Q: The target is a Crp/Fnr family transcriptional regulator from Burkholderiales: MSMNTKATQAPHSGATESSDDWLADGQVRTYRRGQKIIEAGSPLAEWIAISGGAAFLAARVAADTRVAVAALWLGDVIGADSPLGQLAARYDVTALVDVTTIHIPLPRMKDTHAPQRDAATGELYAATASRLQDQITMRLAGNGFQRLISVLATLAAALSSSQRTGAASNSLALPVSQACIGQLSGLSRRQTWIYLGQLAERGWSRTSRTKVTLEGLNAWLSLMSEVEARGLDCIGTVDQCDLTLSRLASGRTALK

The starting design is a 63-residue minibinder: MNKNLLRYFNKLTPRQFKFVIQMVEKTLKKGNPAMDKEEAKKKLKEIQKEYEKEKGVKISDIK

Backbone model:
Amino acid sequence: MSMNTKATQAPHSGATESSDDWLADGQVRTYRRGQKIIEAGSPLAEWIAISGGAAFLAARVAADTRVAVAALWLGDVIGADSPLGQLAARYDVTALVDVTTIHIPLPRMKDTHAPQRDAATGELYAATASRLQDQITMRLAGNGFQRLISVLATLAAALSSSQRTGAASNSLALPVSQACIGQLSGLSRRQTWIYLGQLAERGWSRTSRTKVTLEGLNAWLSLMSEVEARGLDCIGTVDQCDLTLSRLASGRTALK
Amino acid sequence: MNKNLLRYFNKLTPRQFKFVIQMVEKTLKKGNPAMDKEEAKKKLKEIQKEYEKEKGVKISDIK
């Protein structure tokens, strides 16, 4: 069969096309709050990109015990990272709000025509890994209060970047319980309640039985950049954190 | 204007930013029910202009 090679099948590789091509095989999916996007133990056959909303990653540490590890949001890429390996997920990923994802098939080893997809997924995965490392590092390095503050600021960033929250002007109702916030912070329920109460006394949160609302959202959204610039001590105590948030809410930069 | 989105985007390299914008555009083409598509497209273009101004780049030049 002297075959049927088309005379003009040389593909055009122009710079203007590369980014749309990397998503050509992607499948958009939606998840409601609380649905699992990845279930631990399931085969990982695709890259999964968060294109809207926010989710959280929880590691399984025992048969019925999960530890919430990090938040994921717009631009995060997770899932299979081996073209030959069909690795089972070591974690759950659960929607914090309504989430959209793009599921991108793993490239086959014999398929040499997906370099833009490999570059895009690789670069976004590297950015995701770096952000997850930052969240984990904060959990290890900070005292209990600093860890709680970092979790709250991270949730604010994740939920505000999603564009799917019902955030009023400068307040943000968190879609997770105080218990979940404590779990993310590595804190007991009692310690979580105490620290949230201290923030509420300064007006940076409102708490009810199970709900937490952040107040002064613009300050919360700037907080982790300020910590990066000035160090953890600027949120080392409730009084230091109050001062830092107050300055950020006013729009002032520290002069020191 | 959404300074929160710009703060997030400013941590991305220009190539990463381009990839993320394309992800959002694909989701909008699929009929994302959360928002008016034209308003969302306008907001996305505004964020891109702010990013380009902040970083001194033009995303259309990134391959």
């Amino acid at each position: 069969m002297s075959m049927n090679t088309k005379a003009t099948q040389a593909p055009h590789s122009g710079a203007t096309e590369s980014s749309d091509d990397w998503l050509a095989d992607g499948q958009v999916r939606t998840y409601r709050r609380g649905q699992k996007i990845i279930e631990a133990g399931s085969p990982l056959a695709e890259w999964i990109a968060i294109s809207g909303g926010a989710a959280f990653l929880a590691a399984r540490v025992a048969a019925d015990t999960r530890v919430a590890v990090a938040a994921l949001w717009l631009g995060d890429v997770i899932g299979a990272d081996s073209p030959l390996g069909q690795l089972a997920a070591r974690y759950d990923v659960t929607a914090l709000v309504d989430v959209t994802t793009i599921h991108i098939p793993l490239p086959r080893m014999k398929d040499t025509h997906a370099p833009q997809r490999d570059a895009a997924t690789g670069e976004l995965y590297a950015a995701t890994a770096s952000r997850l490392q930052d969240q984990i590092t904060m959990r290890l390095a900070g005292n209990g209060f600093q860890r709680l503050i970092s979790v709250l600021a991270t949730l604010a960033a994740a939920l505000s970047s999603s564009q799917r929250t019902g955030a009023a002007s400068n307040s943000l109702a968190l879609p997770v319980s105080q218990a979940c916030i404590g779990q993310l912070s590595g804190l007991s329920r009692r310690q979580t309640w105490i620290y949230l109460g201290q923030l509420a006394e300064r007006g940076w949160s409102r708490t009810s039985r199970t709900k937490v609302t952040l107040e002064g959202l613009n300050a919360w959204l700037s907080l982790m950049s300020e910590v990066e610039a000035r160090g953890l001590d600027c949120i080392g105590t409730v009084d230091q954190c109050d001062l830092t948030l107050s300055r950020l809410a006013s729009g002032r930069t520290a002069l020191k | 204007m959404n300074k929160n989105l710009l703060r997030y985007f400013n941590k991305l390299t220009p190539r990463q930013f381009k990839f993320v914008i394309q992800m959002v555009e694909k989701t909008l083409k699929k009929g994302n029910p959360a928002m008016d598509k034209e308003e969302a497209k306008k907001k996305l273009k505004e964020i891109q202009k702010e990013y380009e101004k902040e970083k001194g780049v033009k995303i259309s030049d990134i391959k």

Where does it sit on the target?

A: Its second helix lies across a largely nonpolar patch that includes target Trp22, Leu74, Ile102 and Leu124. Its first helix reaches target Trp73, Leu74, Ser160 and Leu221. Every structure here, and every gain, loss or neutral effect, is computed rather than measured.

Q: With that as the working design, what does leucine 5 to alanine do in the first helix?

A: Predicted affinity is about the same. Binder Leu5 rests against target Ser161, while alanine has no lasting contact, so that interaction seems to add little. Leucine stays.

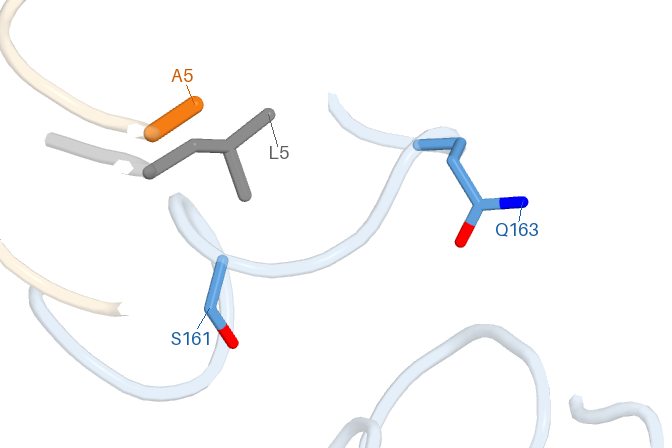
Leucine 5 to alanine, with the old side chain gray, the new one orange, and target Ser161 and Gln163 blue. Dashes in these pictures mark polar contacts in a single prediction; the description keeps to bonds found in a majority of the models.

Q: What about phenylalanine 19 to valine, in the second helix?

A: This variant underperforms in silico and is dropped. Binder Phe19 nestles among target Trp22, Ala120, Glu123 and Leu124. Valine may be a poor substitute for that broad ring, though the variant's placement is too uncertain to describe its contacts.

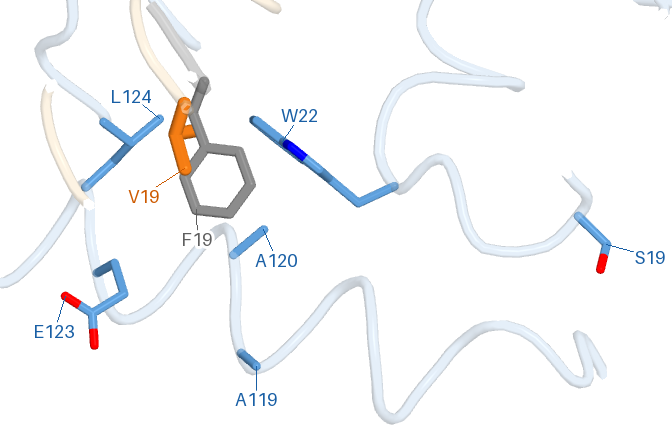
Phenylalanine 19 to valine, with target Trp22, Ala120, Glu123 and Leu124.

Q: And threonine 13 to asparagine, glutamine 16 to tryptophan and glutamine 22 to threonine together?

A: Predicted affinity decreases sharply, so none is kept. Binder Thr13 is a loop residue without a regular target partner. In the second helix, Gln16 hydrogen-bonds to the backbone of target Glu123 and touches Leu124, while binder Gln22 hydrogen-bonds to target Trp22. Losing those bonds could be costly, but the variant cannot be placed reliably, and no single mutation can be blamed.

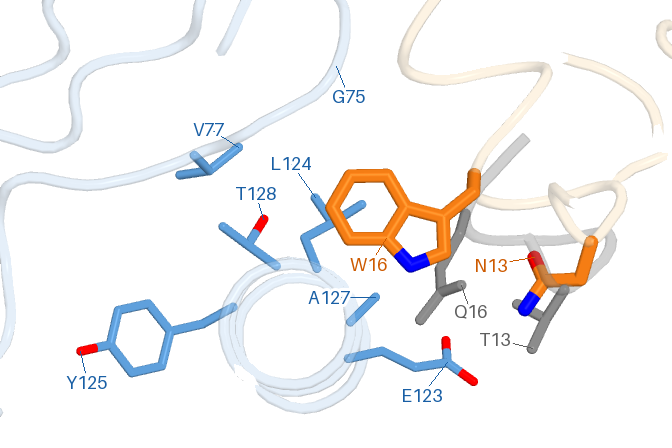
Glutamine 16 to tryptophan and threonine 13 to asparagine, with target Glu123, Leu124 and Ala127.

Q: How does alanine 34 to phenylalanine fare, in the loop after the second helix?

A: It is predicted to strengthen binding and joins the working design. Alanine makes no persistent contact, whereas the ring lies against target Thr30, Asp98, Val99, Thr100 and Arg164. Binder Pro33 also meets target Thr30. The gain probably comes from covering more of the target's strand surface.

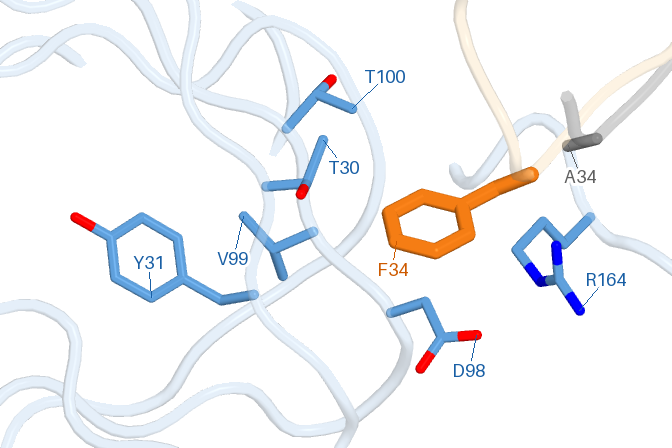
Alanine 34 to phenylalanine, with target Thr30, Asp98, Val99, Thr100 and Arg164.

Q: What happens with phenylalanine 19 to isoleucine?

A: Predicted affinity decreases, and Phe19 stays. Isoleucine still reaches target Trp22, Ala120, Glu123 and Leu124, but binder Gln16 loses target Leu124, and binder Val20 and Met23 lose target Gly75. Together with the valine result, this suggests that the ring seats the helix better than a smaller, branched side chain.

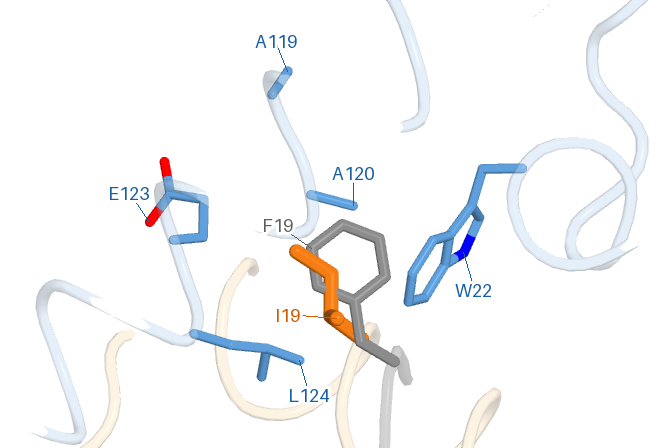
Phenylalanine 19 to isoleucine, with target Trp22, Ala120, Glu123 and Leu124.

Q: And alanine 40 to serine, in the third helix?

A: The two perform about equally in silico. Either residue only grazes target Gln163, so the added hydroxyl appears to offer little. Alanine remains.

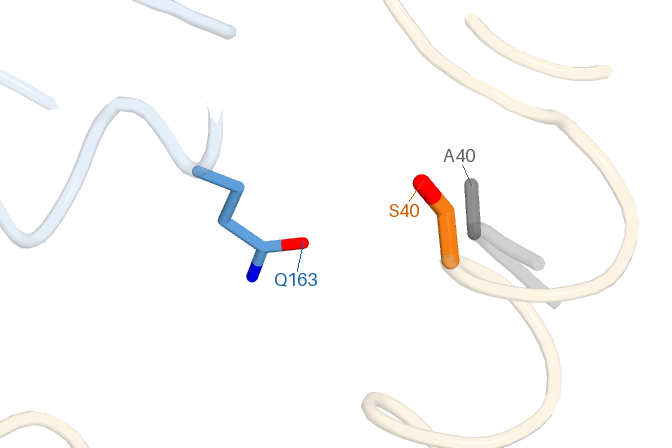
Alanine 40 to serine, with target Gln163.

Q: What about combining methionine 23 to leucine, lysine 26 to phenylalanine and lysine 43 to aspartate?

A: Predicted affinity increases greatly, and all three enter the working design. In the second helix, binder Leu23 keeps methionine's contacts with target Trp22, Ala49 and Ile102, and trades Ser51 and Gly75 for the target's own Leu23 and Leu124. Binder Phe26 gives up lysine's hydrogen bonds to the backbone of target Leu23 and Gly26, but still covers those residues, Val28 and Ile102. Position 43, in the third helix, engages the target in neither form.

Elsewhere, binder Phe19 gains target Ala119 and binder Thr27 gains target Val28, while binder Gln16 loses target Leu124. A better nonpolar fit is a plausible cause, but the mutations' separate contributions are unknown.

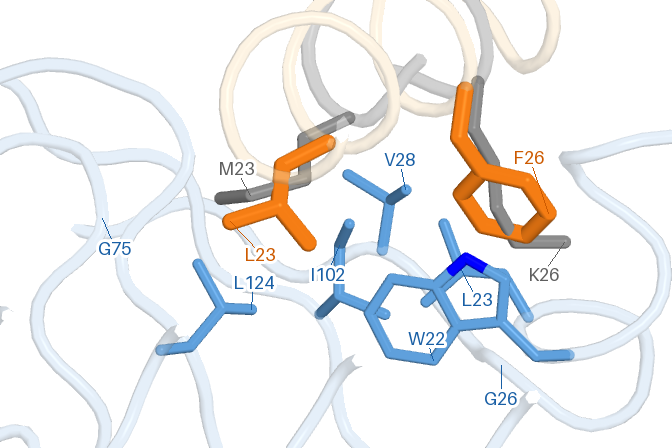
Methionine 23 to leucine and lysine 26 to phenylalanine, with target Trp22, Leu23, Val28, Ile102 and Leu124.

Q: What does leucine 12 to phenylalanine do, in the loop after the first helix?

A: It leaves predicted affinity essentially unchanged, so leucine stays. Leucine brushes target Ala127, while phenylalanine leans on target Arg131, and binder Tyr8 gains a hydrogen bond to target Trp73. Added contacts do not always bring an advantage.

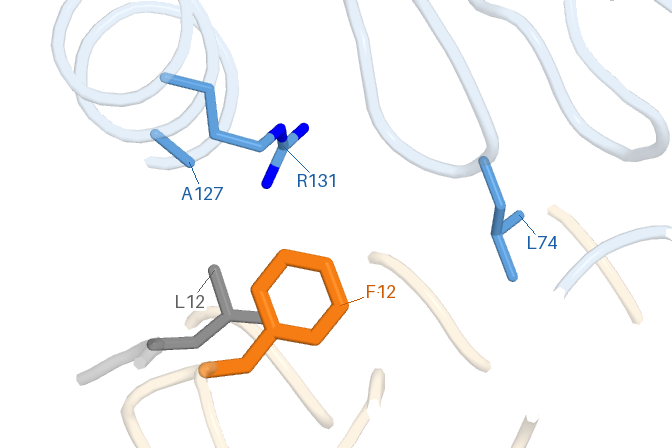
Leucine 12 to phenylalanine, with target Leu74, Ala127 and Arg131.

Q: And aspartate 43 to proline?

A: This is predicted to weaken binding and is set aside. Neither residue holds a target contact, and binder Phe34 even gains target Tyr31, so contacts do not explain the loss. Proline lacks a backbone amide hydrogen and may disturb the third helix.

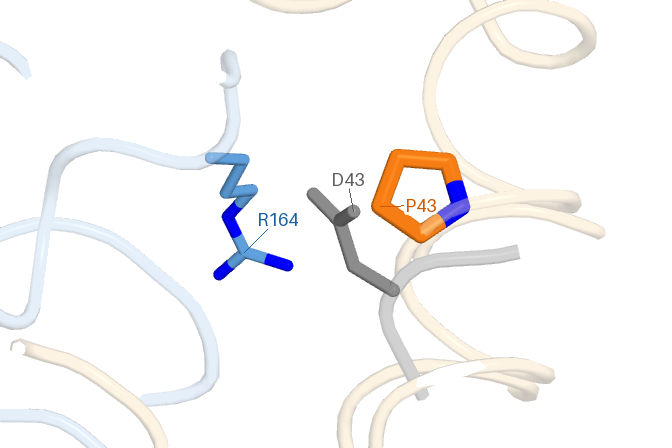
Aspartate 43 to proline, with target Arg164.

Q: How about lysine 30 to glutamate, in the second helix?

A: The variant underperforms in silico, so lysine remains. Both side chains touch target Val28, but binder Thr27 loses its own contact there. The charge reversal may unsettle this end of the helix.

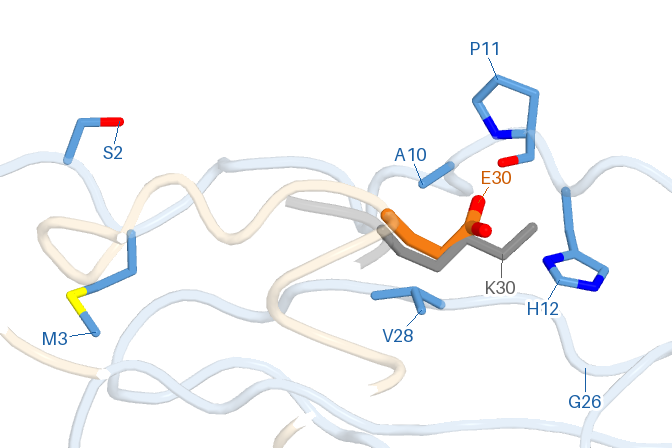
Lysine 30 to glutamate, with target Gly26 and Val28.

Q: What comes of asparagine 4 to glutamate, in the first helix?

A: Predicted affinity holds about level, and asparagine stays. Binder Asn4 touches target Ala157 and hydrogen-bonds to its backbone. Glutamate touches target Ala157, Leu221 and Met224, bonding instead to the backbone of Met224 and Ser225. Binder Arg7 gains target Met224 and a salt bridge to Glu228, and binder Phe26 reaches target Asp20, all without a clear net benefit.

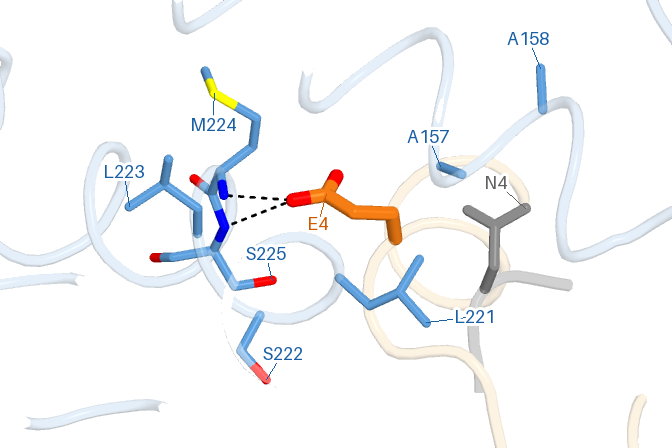
Asparagine 4 to glutamate, with target Ala157, Leu221, Met224 and Ser225.

Q: And asparagine 2 to lysine, threonine 27 to isoleucine and aspartate 43 to serine together?

A: They are predicted to weaken binding and are not kept. Near the binder's N-terminus, Lys2 loses asparagine's hydrogen bonds to the backbone of target Ser160 and Gln163. In the second helix, Ile27 contacts target Val28, Ser51, Thr100 and Ile102 but cannot make threonine's hydrogen bond to Ser51. Binder position 43 still has no partner, and Phe34 loses target Thr100. The missing hydrogen bonds may matter, though no mutation is isolated.

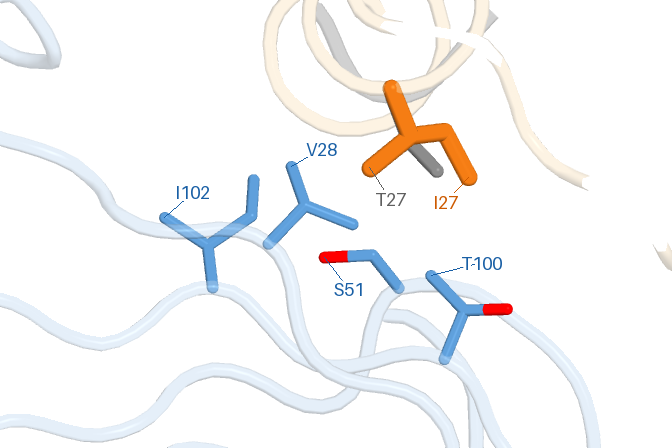
Threonine 27 to isoleucine, with target Val28, Ser51, Thr100 and Ile102.

Q: What about asparagine 2 to glutamate, phenylalanine 19 to lysine and glutamate 39 to phenylalanine?

A: Predicted affinity decreases, and the working design stands. Binder position 2 again loses its hydrogen bonds. Lys19 keeps target Trp22, Ala120 and Leu124 and forms a salt bridge with Glu123, but loses Ala119. Binder Phe39, in the third helix, only skims target Thr165, where glutamate had no partner. Binder Arg15 also loses its packing against target Glu123, as does binder Thr27 against target Val28. A cost for removing the ring at 19 would fit the earlier variants, but the other mutations may contribute.

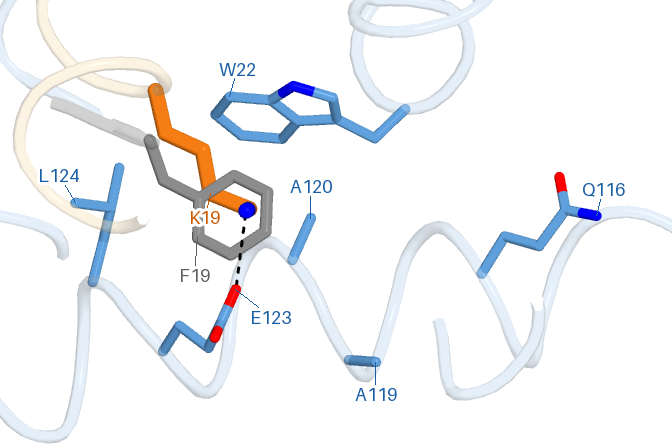
Phenylalanine 19 to lysine, with target Trp22, Ala120, Glu123 and Leu124.

Q: How does glutamate 39 to histidine fare alone?

A: It makes no appreciable difference in silico, consistent with neither side chain settling against the target. Glutamate stays.

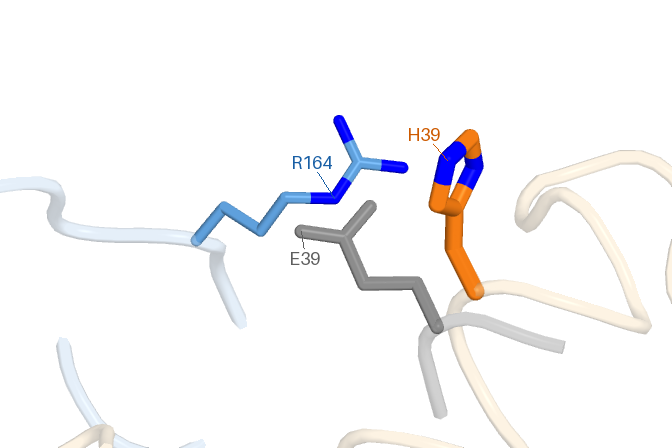
Glutamate 39 to histidine, with target Arg164.

Q: And valine 20 to tryptophan, in the second helix?

A: It underperforms in silico and is dropped. Valine fits against target Leu74 and Gly75. Tryptophan keeps Leu74 and hydrogen-bonds to its backbone, but the binder shifts. Binder Tyr8 loses its hydrogen bond to that backbone, binder Phe9 leaves target Leu74, and binder Leu23 leaves target Trp22. Despite a new salt bridge from binder Lys11 to target Asp134, the ring seems too bulky here.

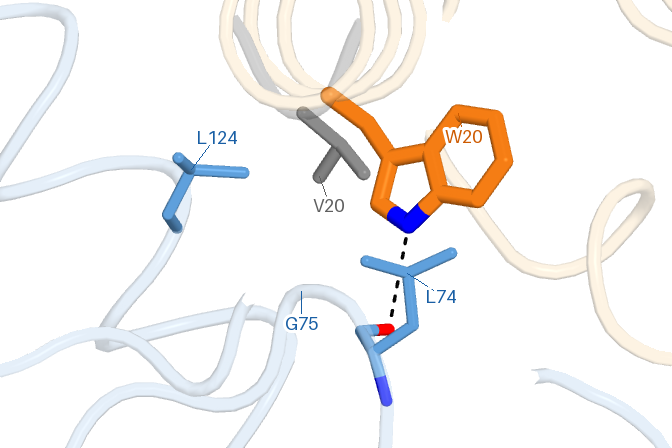
Valine 20 to tryptophan, with target Leu74, Gly75 and Leu124.

Q: What does isoleucine 21 to lysine do, in the same helix?

A: This variant outperforms the working design in silico and replaces it. Neither residue has a sustained target contact, so the interface does not explain the gain. Lysine may simply suit a position exposed to water.

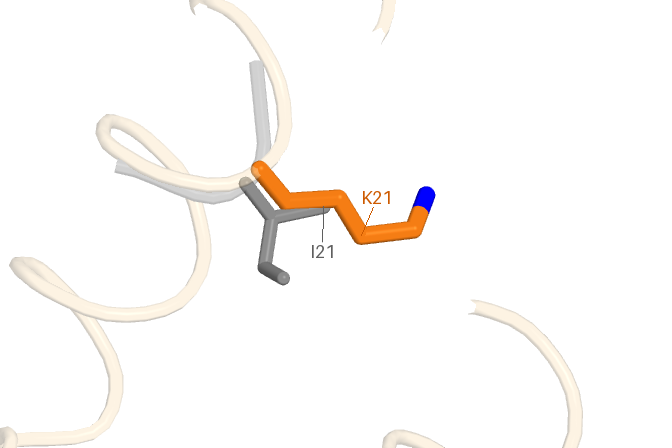
Isoleucine 21 to lysine, with no target residue near enough to show.

Q: Which design comes out best overall?

A: The one carrying isoleucine 21 to lysine, methionine 23 to leucine, lysine 26 to phenylalanine, alanine 34 to phenylalanine and lysine 43 to aspartate: MNKNLLRYFNKLTPRQFKFVKQLVEFTLKKGNPFMDKEEAKKDLKEIQKEYEKEKGVKISDIK

It far outperforms the starting design in silico, and its interface is predicted with confidence.

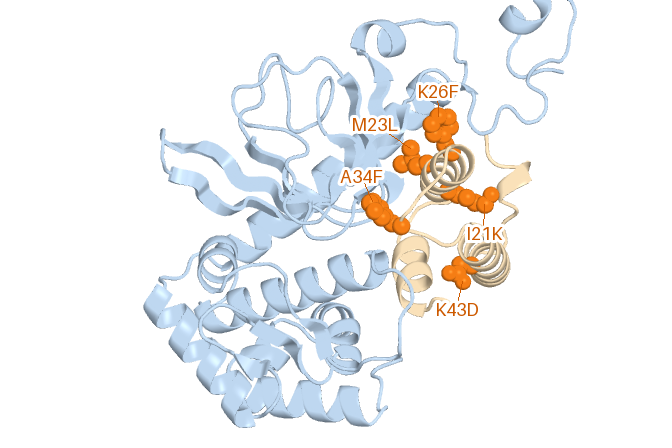
The final complex, with the target pale blue, the binder pale orange and side chains that differ from the start as orange spheres.

Q: What does this target want from a binder?

A: The predictions favor a nonpolar face on the second helix: an aromatic ring at binder position 19 beside target Trp22, a compact residue at 20 against target Leu74, and leucine at 23 with phenylalanine at 26 over target Ile102, a pair supported only in combination with Asp43. They also favor a ring at loop position 34, covering target Thr30 and Asp98 to Thr100, and lysine over isoleucine at binder position 21.

Polar links border that face in the best model: binder Tyr8 to the backbone of target Leu74, Arg15 to target Glu123, Gln22 to target Trp22 and Thr27 to target Ser51. The predictions argue against smaller branched residues at 19, tryptophan at 20, glutamate at 30, proline at 43, and combinations that remove the hydrogen-bonding side chains of Gln16 and Gln22 or of Asn2 and Thr27.